Substitutions in a nanobody against a YaeQ family protein

The target was a YaeQ family protein from Gammaproteobacteria.

Target sequence: MALKPTIYKAQVELADSDRNHFESLALTIACHPSENLERMAVRLLAYCLQAARGLEFTRGLSSAEEPDLWRHADSGEVEQWIEVGQPEAPRLRKACGKAGEVVVYAFGRSADTWWKLNAEAITALPRIHVWQFDWGEVEALTALIKRTMQLNVSIVGGVLYVDNGSDSVSLEPRPLLSN

Starting nanobody, numbered sequentially along the chain: QVQLQESGGGLVMTGGSLRLSCAVSGRTLSNYVIAWFRQAPGKEREFVSGMNLNTGFTYSADSVKDRFTISRDKTKNTVYLQMNSLKPEDTAVYYCAAVNIGGRSVRYSAESFTYWGQGTQVTVSS

All structures and binding outcomes described here were predicted by computer, and none came from an experiment.

The first variant carried N54E in the nanobody's CDR2, where N54 had no lasting contact with the target. Predicted affinity was far lower than for the starting design, which remained the baseline. The variant could not be placed reliably on the target. One possible reason is that the added negative charge was unwelcome in a loop that met the target's acidic E13.

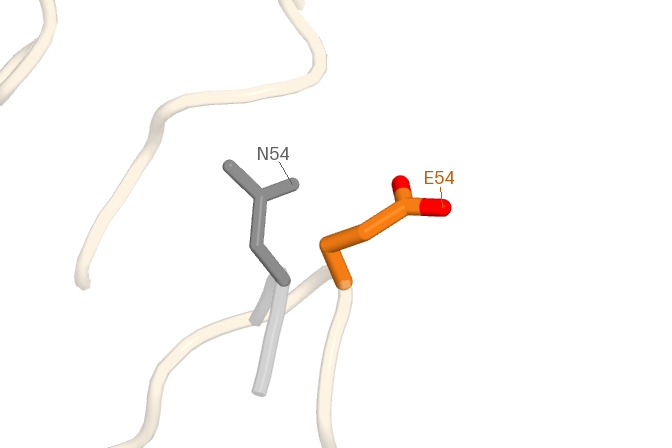
N54E overlaid on the baseline pose, with the old side chain gray and the new one orange; target residues, blue in close-ups, are too distant to appear here. Each close-up shows one of several predicted models, with close polar atoms joined by dashes; the description keeps to bonds found in a majority of the models.

Next, F57N in CDR2 was paired with G103P in CDR3. F57 had rested against target E13 and N152, while G103 only grazed target A26. The pair lowered predicted affinity sharply and left no trustworthy model of the complex. Lost aromatic packing or a loop stiffened by proline could each have been responsible.

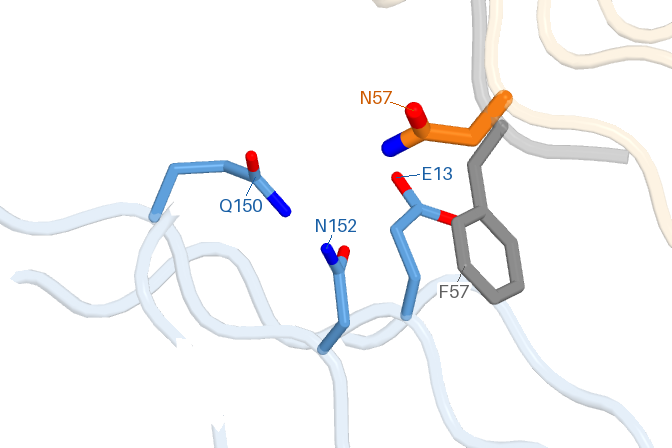
F57N overlaid on the baseline pose, with target E13, Q150 and N152.

S105L changed a CDR3 serine that lay against target L25 and hydrogen-bonded to the backbone of target A26. Predicted affinity fell far below the baseline, and the binding geometry became uncertain. Leucine is bulkier than serine and has no hydroxyl, so either crowding or a missing hydrogen bond was a plausible cause.

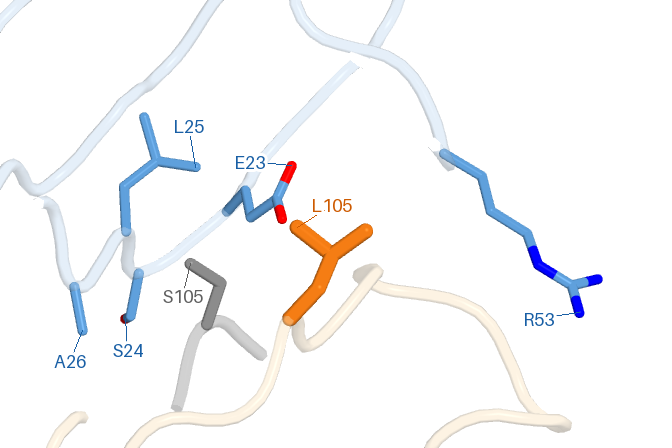
S105L overlaid on the baseline pose, with target E23, S24, L25, A26 and R53.

S105A put a smaller residue at the same site beside target L25 and A26. Again predicted affinity was much lower, with no dependable pose. Alanine should fit wherever serine does, so the two variants together pointed to the hydroxyl, and its bond to the target backbone, as the feature that mattered.

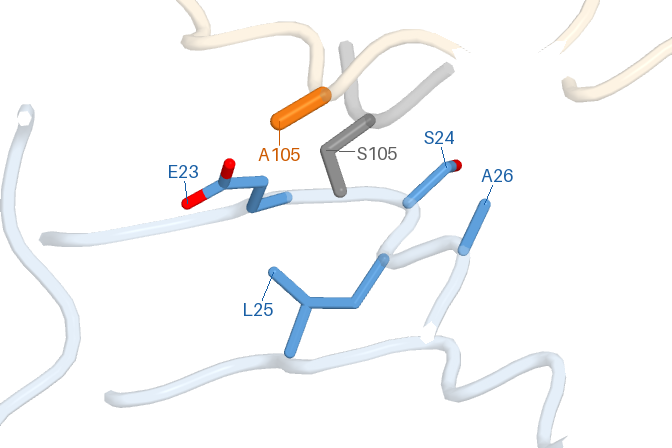
S105A overlaid on the baseline pose, with target E23, S24, L25 and A26.

Further along CDR3 came Y108S. The tyrosine had packed against target F22 and E23, hydrogen-bonded to S24, and paired its backbone with that of F22. This variant had far lower predicted affinity, and its contacts could not be assigned with confidence. Serine keeps a hydroxyl, but it probably could neither reach as far nor cover the target strand as the ring had.

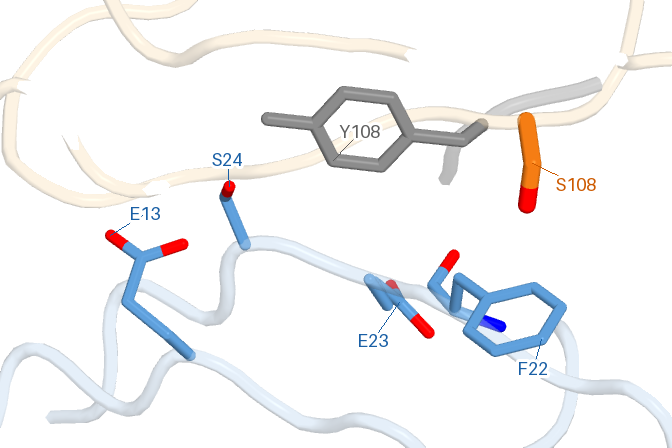
Y108S overlaid on the baseline pose, with target E13, F22, E23 and S24.

V106Q altered a CDR3 residue whose contact was a backbone-to-backbone hydrogen bond with target S24. A large drop in predicted affinity followed, and no convincing complex emerged. Glutamine can make the same backbone bond in principle, but β-branched valine favors an extended chain and may have held this stretch in shape for pairing with the target strand.

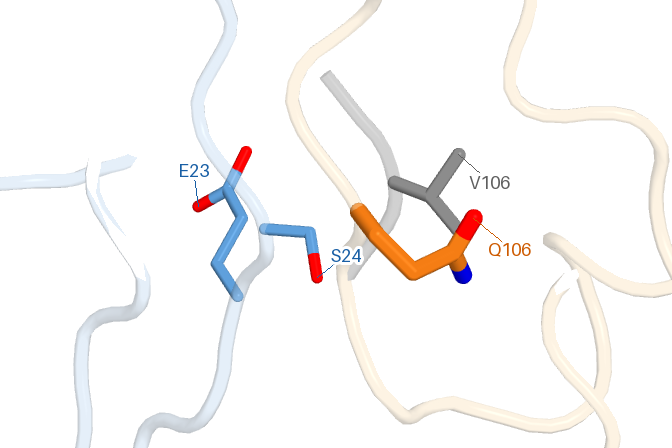
V106Q overlaid on the baseline pose, with target E23 and S24.

Back in CDR2, N52A replaced an asparagine that lay against target E13 and hydrogen-bonded to both E13 and S24. Predicted affinity was much lower, and the nanobody had no well-defined placement. Alanine has no amide, so the likely cost was a polar bridge between two target strands.

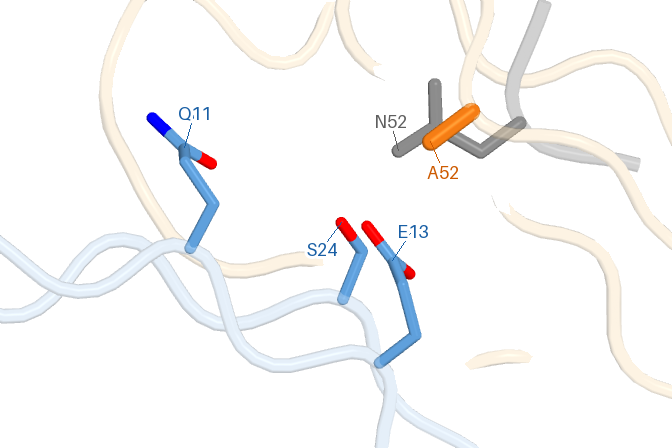
N52A, with target Q11, E13 and S24.

The next variant combined S30D in CDR1 with L53A in CDR2. Neither original residue was in steady contact with the target. Predicted affinity was higher, and this variant became the baseline, with both substitutions carried forward. D30 and A53 made no steady contacts either, although nanobody Y59 gained packing against target L14. A small adjustment of the loops might explain the gain, but the share of each substitution could not be separated.

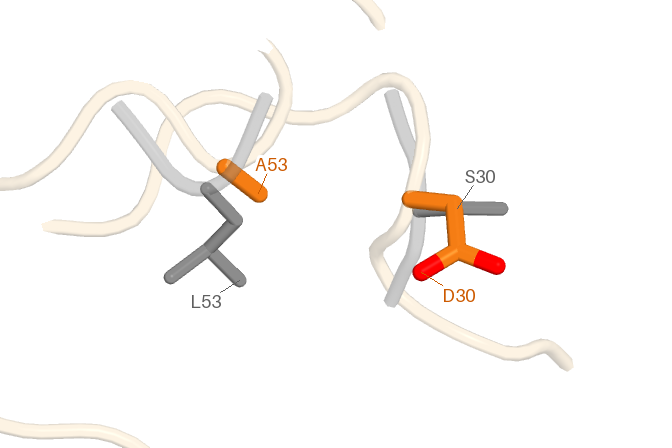
S30D and L53A, with no target residue near enough to show.

On this baseline, Y108L replaced the tyrosine that packed against target F22, E23 and S24 and hydrogen-bonded to S24 and the F22 backbone. The substitution left predicted affinity far lower. L108 had no stable contact with the target, and the losses extended to CDR2: T55 no longer packed against target E13, and Y59 lost its bonds to the backbone of target L14 and E23. Hydrophobic bulk alone was apparently no substitute for tyrosine, which may have helped seat the whole nanobody.

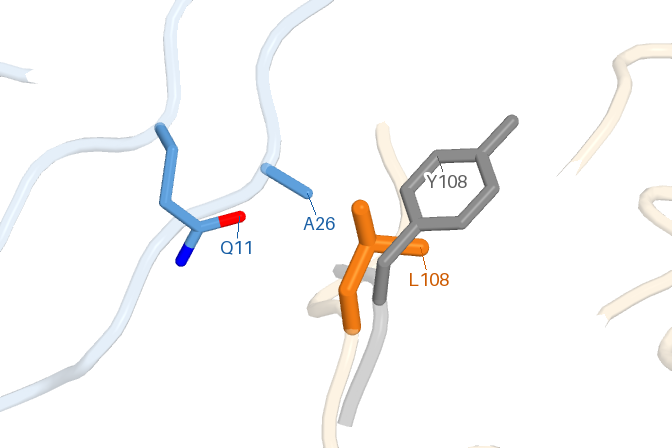
Y108L, with the baseline nanobody overlaid on the variant's pose and target Q11 and A26 shown.

F57I exchanged the CDR2 ring lying against target E13 and N152 for a branched aliphatic side chain. Predicted affinity dropped steeply, and no reliable pose was obtained. Since isoleucine is also hydrophobic, the result suggested that the flat shape or reach of phenylalanine mattered for covering these target side chains.

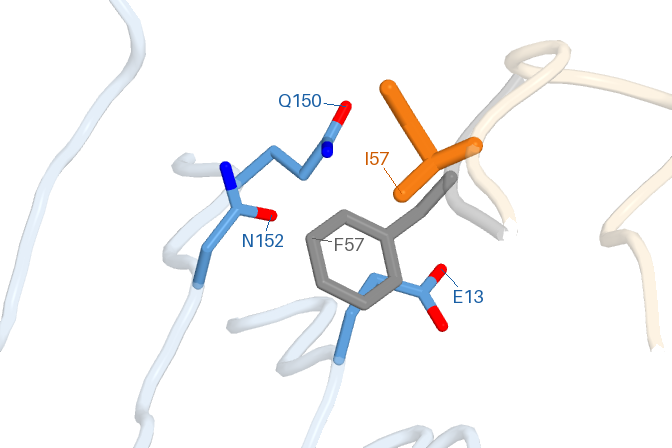
F57I overlaid on the baseline pose, with target E13, Q150 and N152.

G103A and R107K were then made together in CDR3. G103 had brushed target A26, while R107 had packed against target H21 and E23 and hydrogen-bonded to H21. The result was much lower predicted affinity and an unresolved binding mode. Lysine keeps the charge but lacks arginine's flat, hydrogen-bonding guanidinium group, and alanine restricts a backbone that glycine leaves free. Either change could have been the cause.

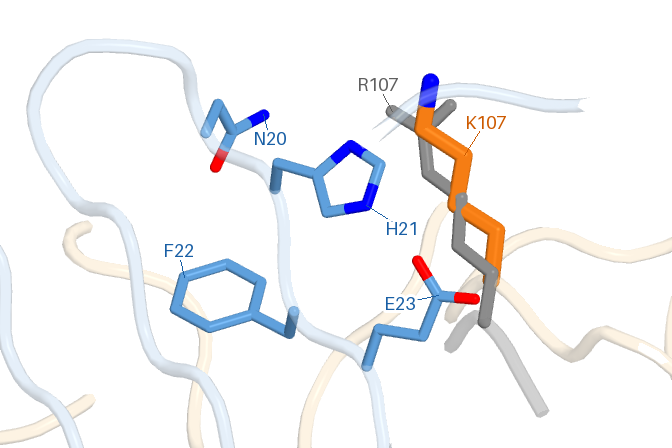
R107K overlaid on the baseline pose, with target N20, H21, F22 and E23.

Another double variant joined Y59G with S105A. In CDR2, Y59 had packed against target E13, L14, A15 and F22, with hydrogen bonds to E13 and to the backbone of L14 and E23; S105 had contacted target L25 and A26. Predicted affinity was far below the baseline, without a credible pose. Removing the tyrosine side chain was probably costly, but S105A alone had already caused a large drop, so this variant could not establish that.

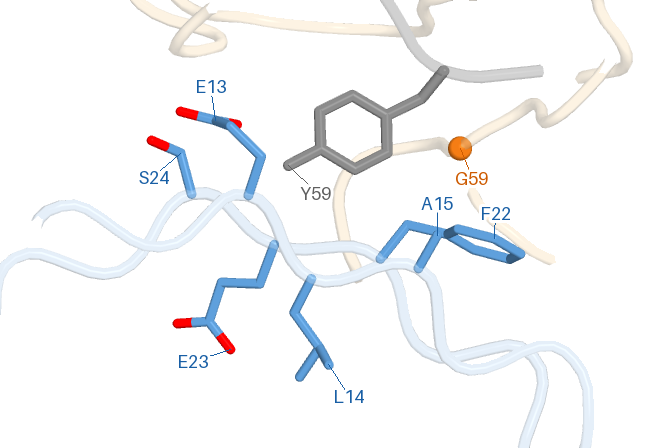
Y59G, with target E13, L14, A15, F22, E23 and S24.

Y59R changed only that tyrosine, which spanned the target strands bearing E13 and F22. Here too, predicted affinity was much lower. R59 packed against target E13, A15 and N152 and bonded to the backbone of E13 and V153, leaving F22 and E23 behind. Nanobody F57 gained packing with target Q150 and L151, and nanobody D62 a hydrogen bond to target S17, but N52 and T55 lost their packing against target E13, and T55 its hydrogen bond as well. Arginine might seem a natural partner for a glutamate, yet it appeared to shift CDR2 into a poorer arrangement.

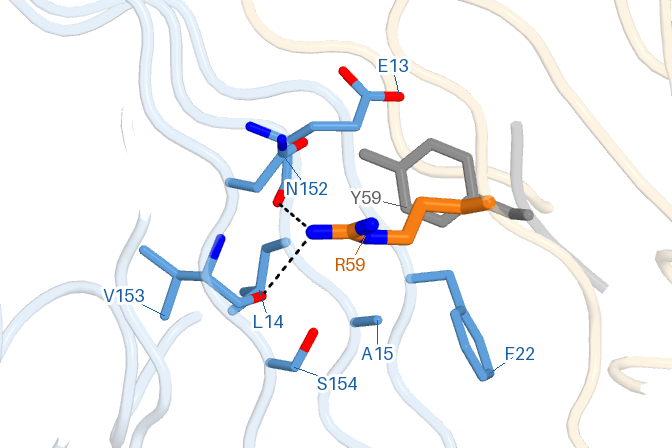
Y59R, with target E13, L14, A15, F22, N152, V153 and S154.

F57S placed a small polar residue where the ring had covered target E13 and N152. It lowered predicted affinity by a wide margin. S57 still touched E13 and formed a hydrogen bond to N152, while nanobody Y59 lost its bond to the target E23 backbone. The new hydrogen bond seemingly did not repay the loss of a broad aromatic surface, in keeping with the isoleucine and asparagine variants.

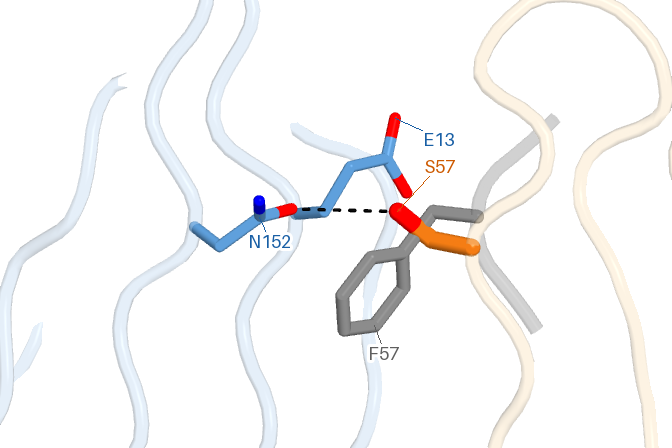
F57S, with target E13 and N152.

S109I changed the CDR3 residue just after Y108, a serine with no persistent target contact. Predicted affinity rose, and I109 joined D30 and A53 in the baseline. The isoleucine made no steady contact itself, but nanobody D62 gained a hydrogen bond to target S17. That bond had also appeared with Y59R, so it was no guarantee of improvement. An indirect effect on the shape of CDR3 was possible.

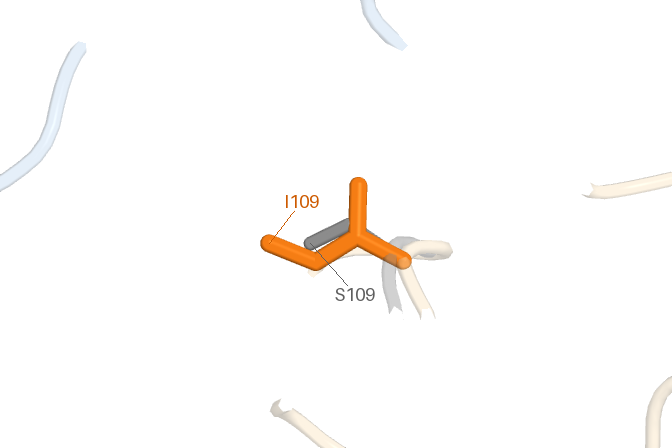
S109I, with no target residue near enough to show.

N100F introduced a ring at another CDR3 position without a regular target contact. Predicted affinity was essentially unchanged, and the baseline kept N100. F100 did not engage the target either, which suggested that the position could tolerate a ring but gave it no target surface to cover.

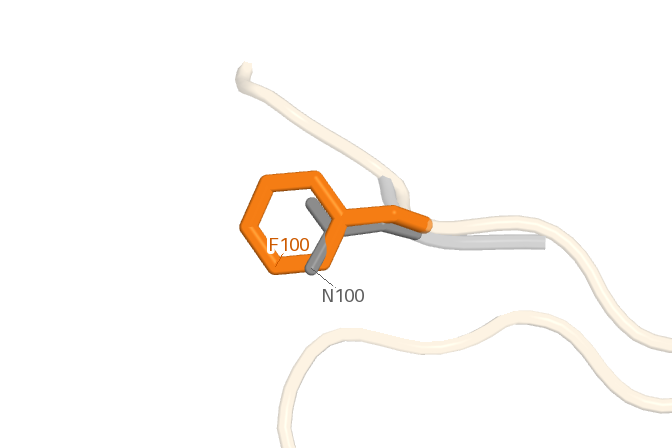
N100F, with no target residue near enough to show.

Y59W and Y108F together exchanged two tyrosines for other aromatics. Y59 had hydrogen-bonded to target E13 and the L14 and E23 backbone, Y108 to target S24 and the F22 backbone, and both had packed against F22. The variant's predicted affinity was far lower. W59 lay against target E13, A15, F22, E23 and S24, but of its hydrogen bonds kept only the one to L14. F108 retained its backbone bond and packing with F22, while losing the S24 bond and E23 packing. The tyrosine hydroxyls likely mattered, although the loss could not be assigned to one position.

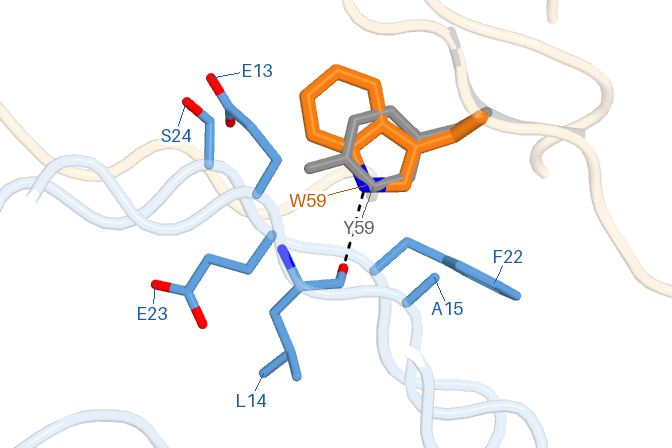
Y59W, with target E13, L14, A15, F22, E23 and S24.

V33A shortened a CDR1 side chain that had no sustained contact with the target. Predicted affinity came out higher than the baseline, and the substitution was kept. A33 also made no steady contact, so the contacts did not explain the gain.

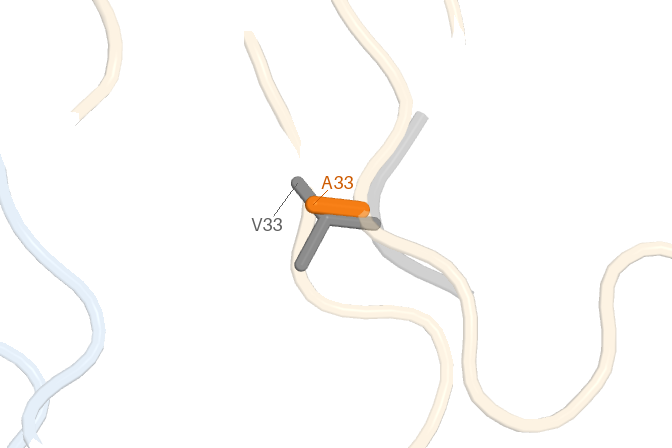
V33A, with no target residue near enough to show.

The best design overall therefore carried S30D, V33A, L53A and S109I. Its predicted affinity was far higher than that of the starting nanobody, and its interface was modelled with confidence.

Final sequence: QVQLQESGGGLVMTGGSLRLSCAVSGRTLDNYAIAWFRQAPGKEREFVSGMNANTGFTYSADSVKDRFTISRDKTKNTVYLQMNSLKPEDTAVYYCAAVNIGGRSVRYIAESFTYWGQGTQVTVSS

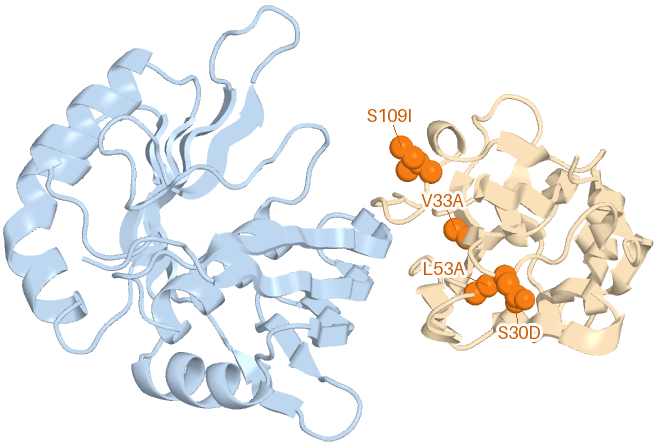
The final complex, with the target pale blue, the nanobody pale orange and the side chains that differ from the start as orange spheres.

Against this target, the predictions favored a nanobody that covered the exposed strands with aromatic rings and well-placed hydrogen bonds. In CDR2, that meant an amide at N52 to bond with target E13, a flat ring at F57 over target E13 and N152, and tyrosine at position 59 to span the strands bearing E13 and F22. Nanobody T55, beside target E13 and Q150, and framework F47, against target F22, also made contacts but were never varied. In CDR3, which ran along target H21 to A26, the predictions favored a small hydroxyl side chain at S105, valine at the backbone-paired position 106 and tyrosine at 108. Arginine at 107 may also be preferred, though it was changed only as part of a pair.

The changes to avoid, by these predictions, were removing those rings or hydrogen-bonding groups, even through seemingly conservative substitutions, and placing glutamate at nanobody position 54. Higher predicted affinity came from leaving the contact residues intact and changing positions outside the interface: aspartate at 30 together with alanine at 53, isoleucine at 109 and alanine at 33.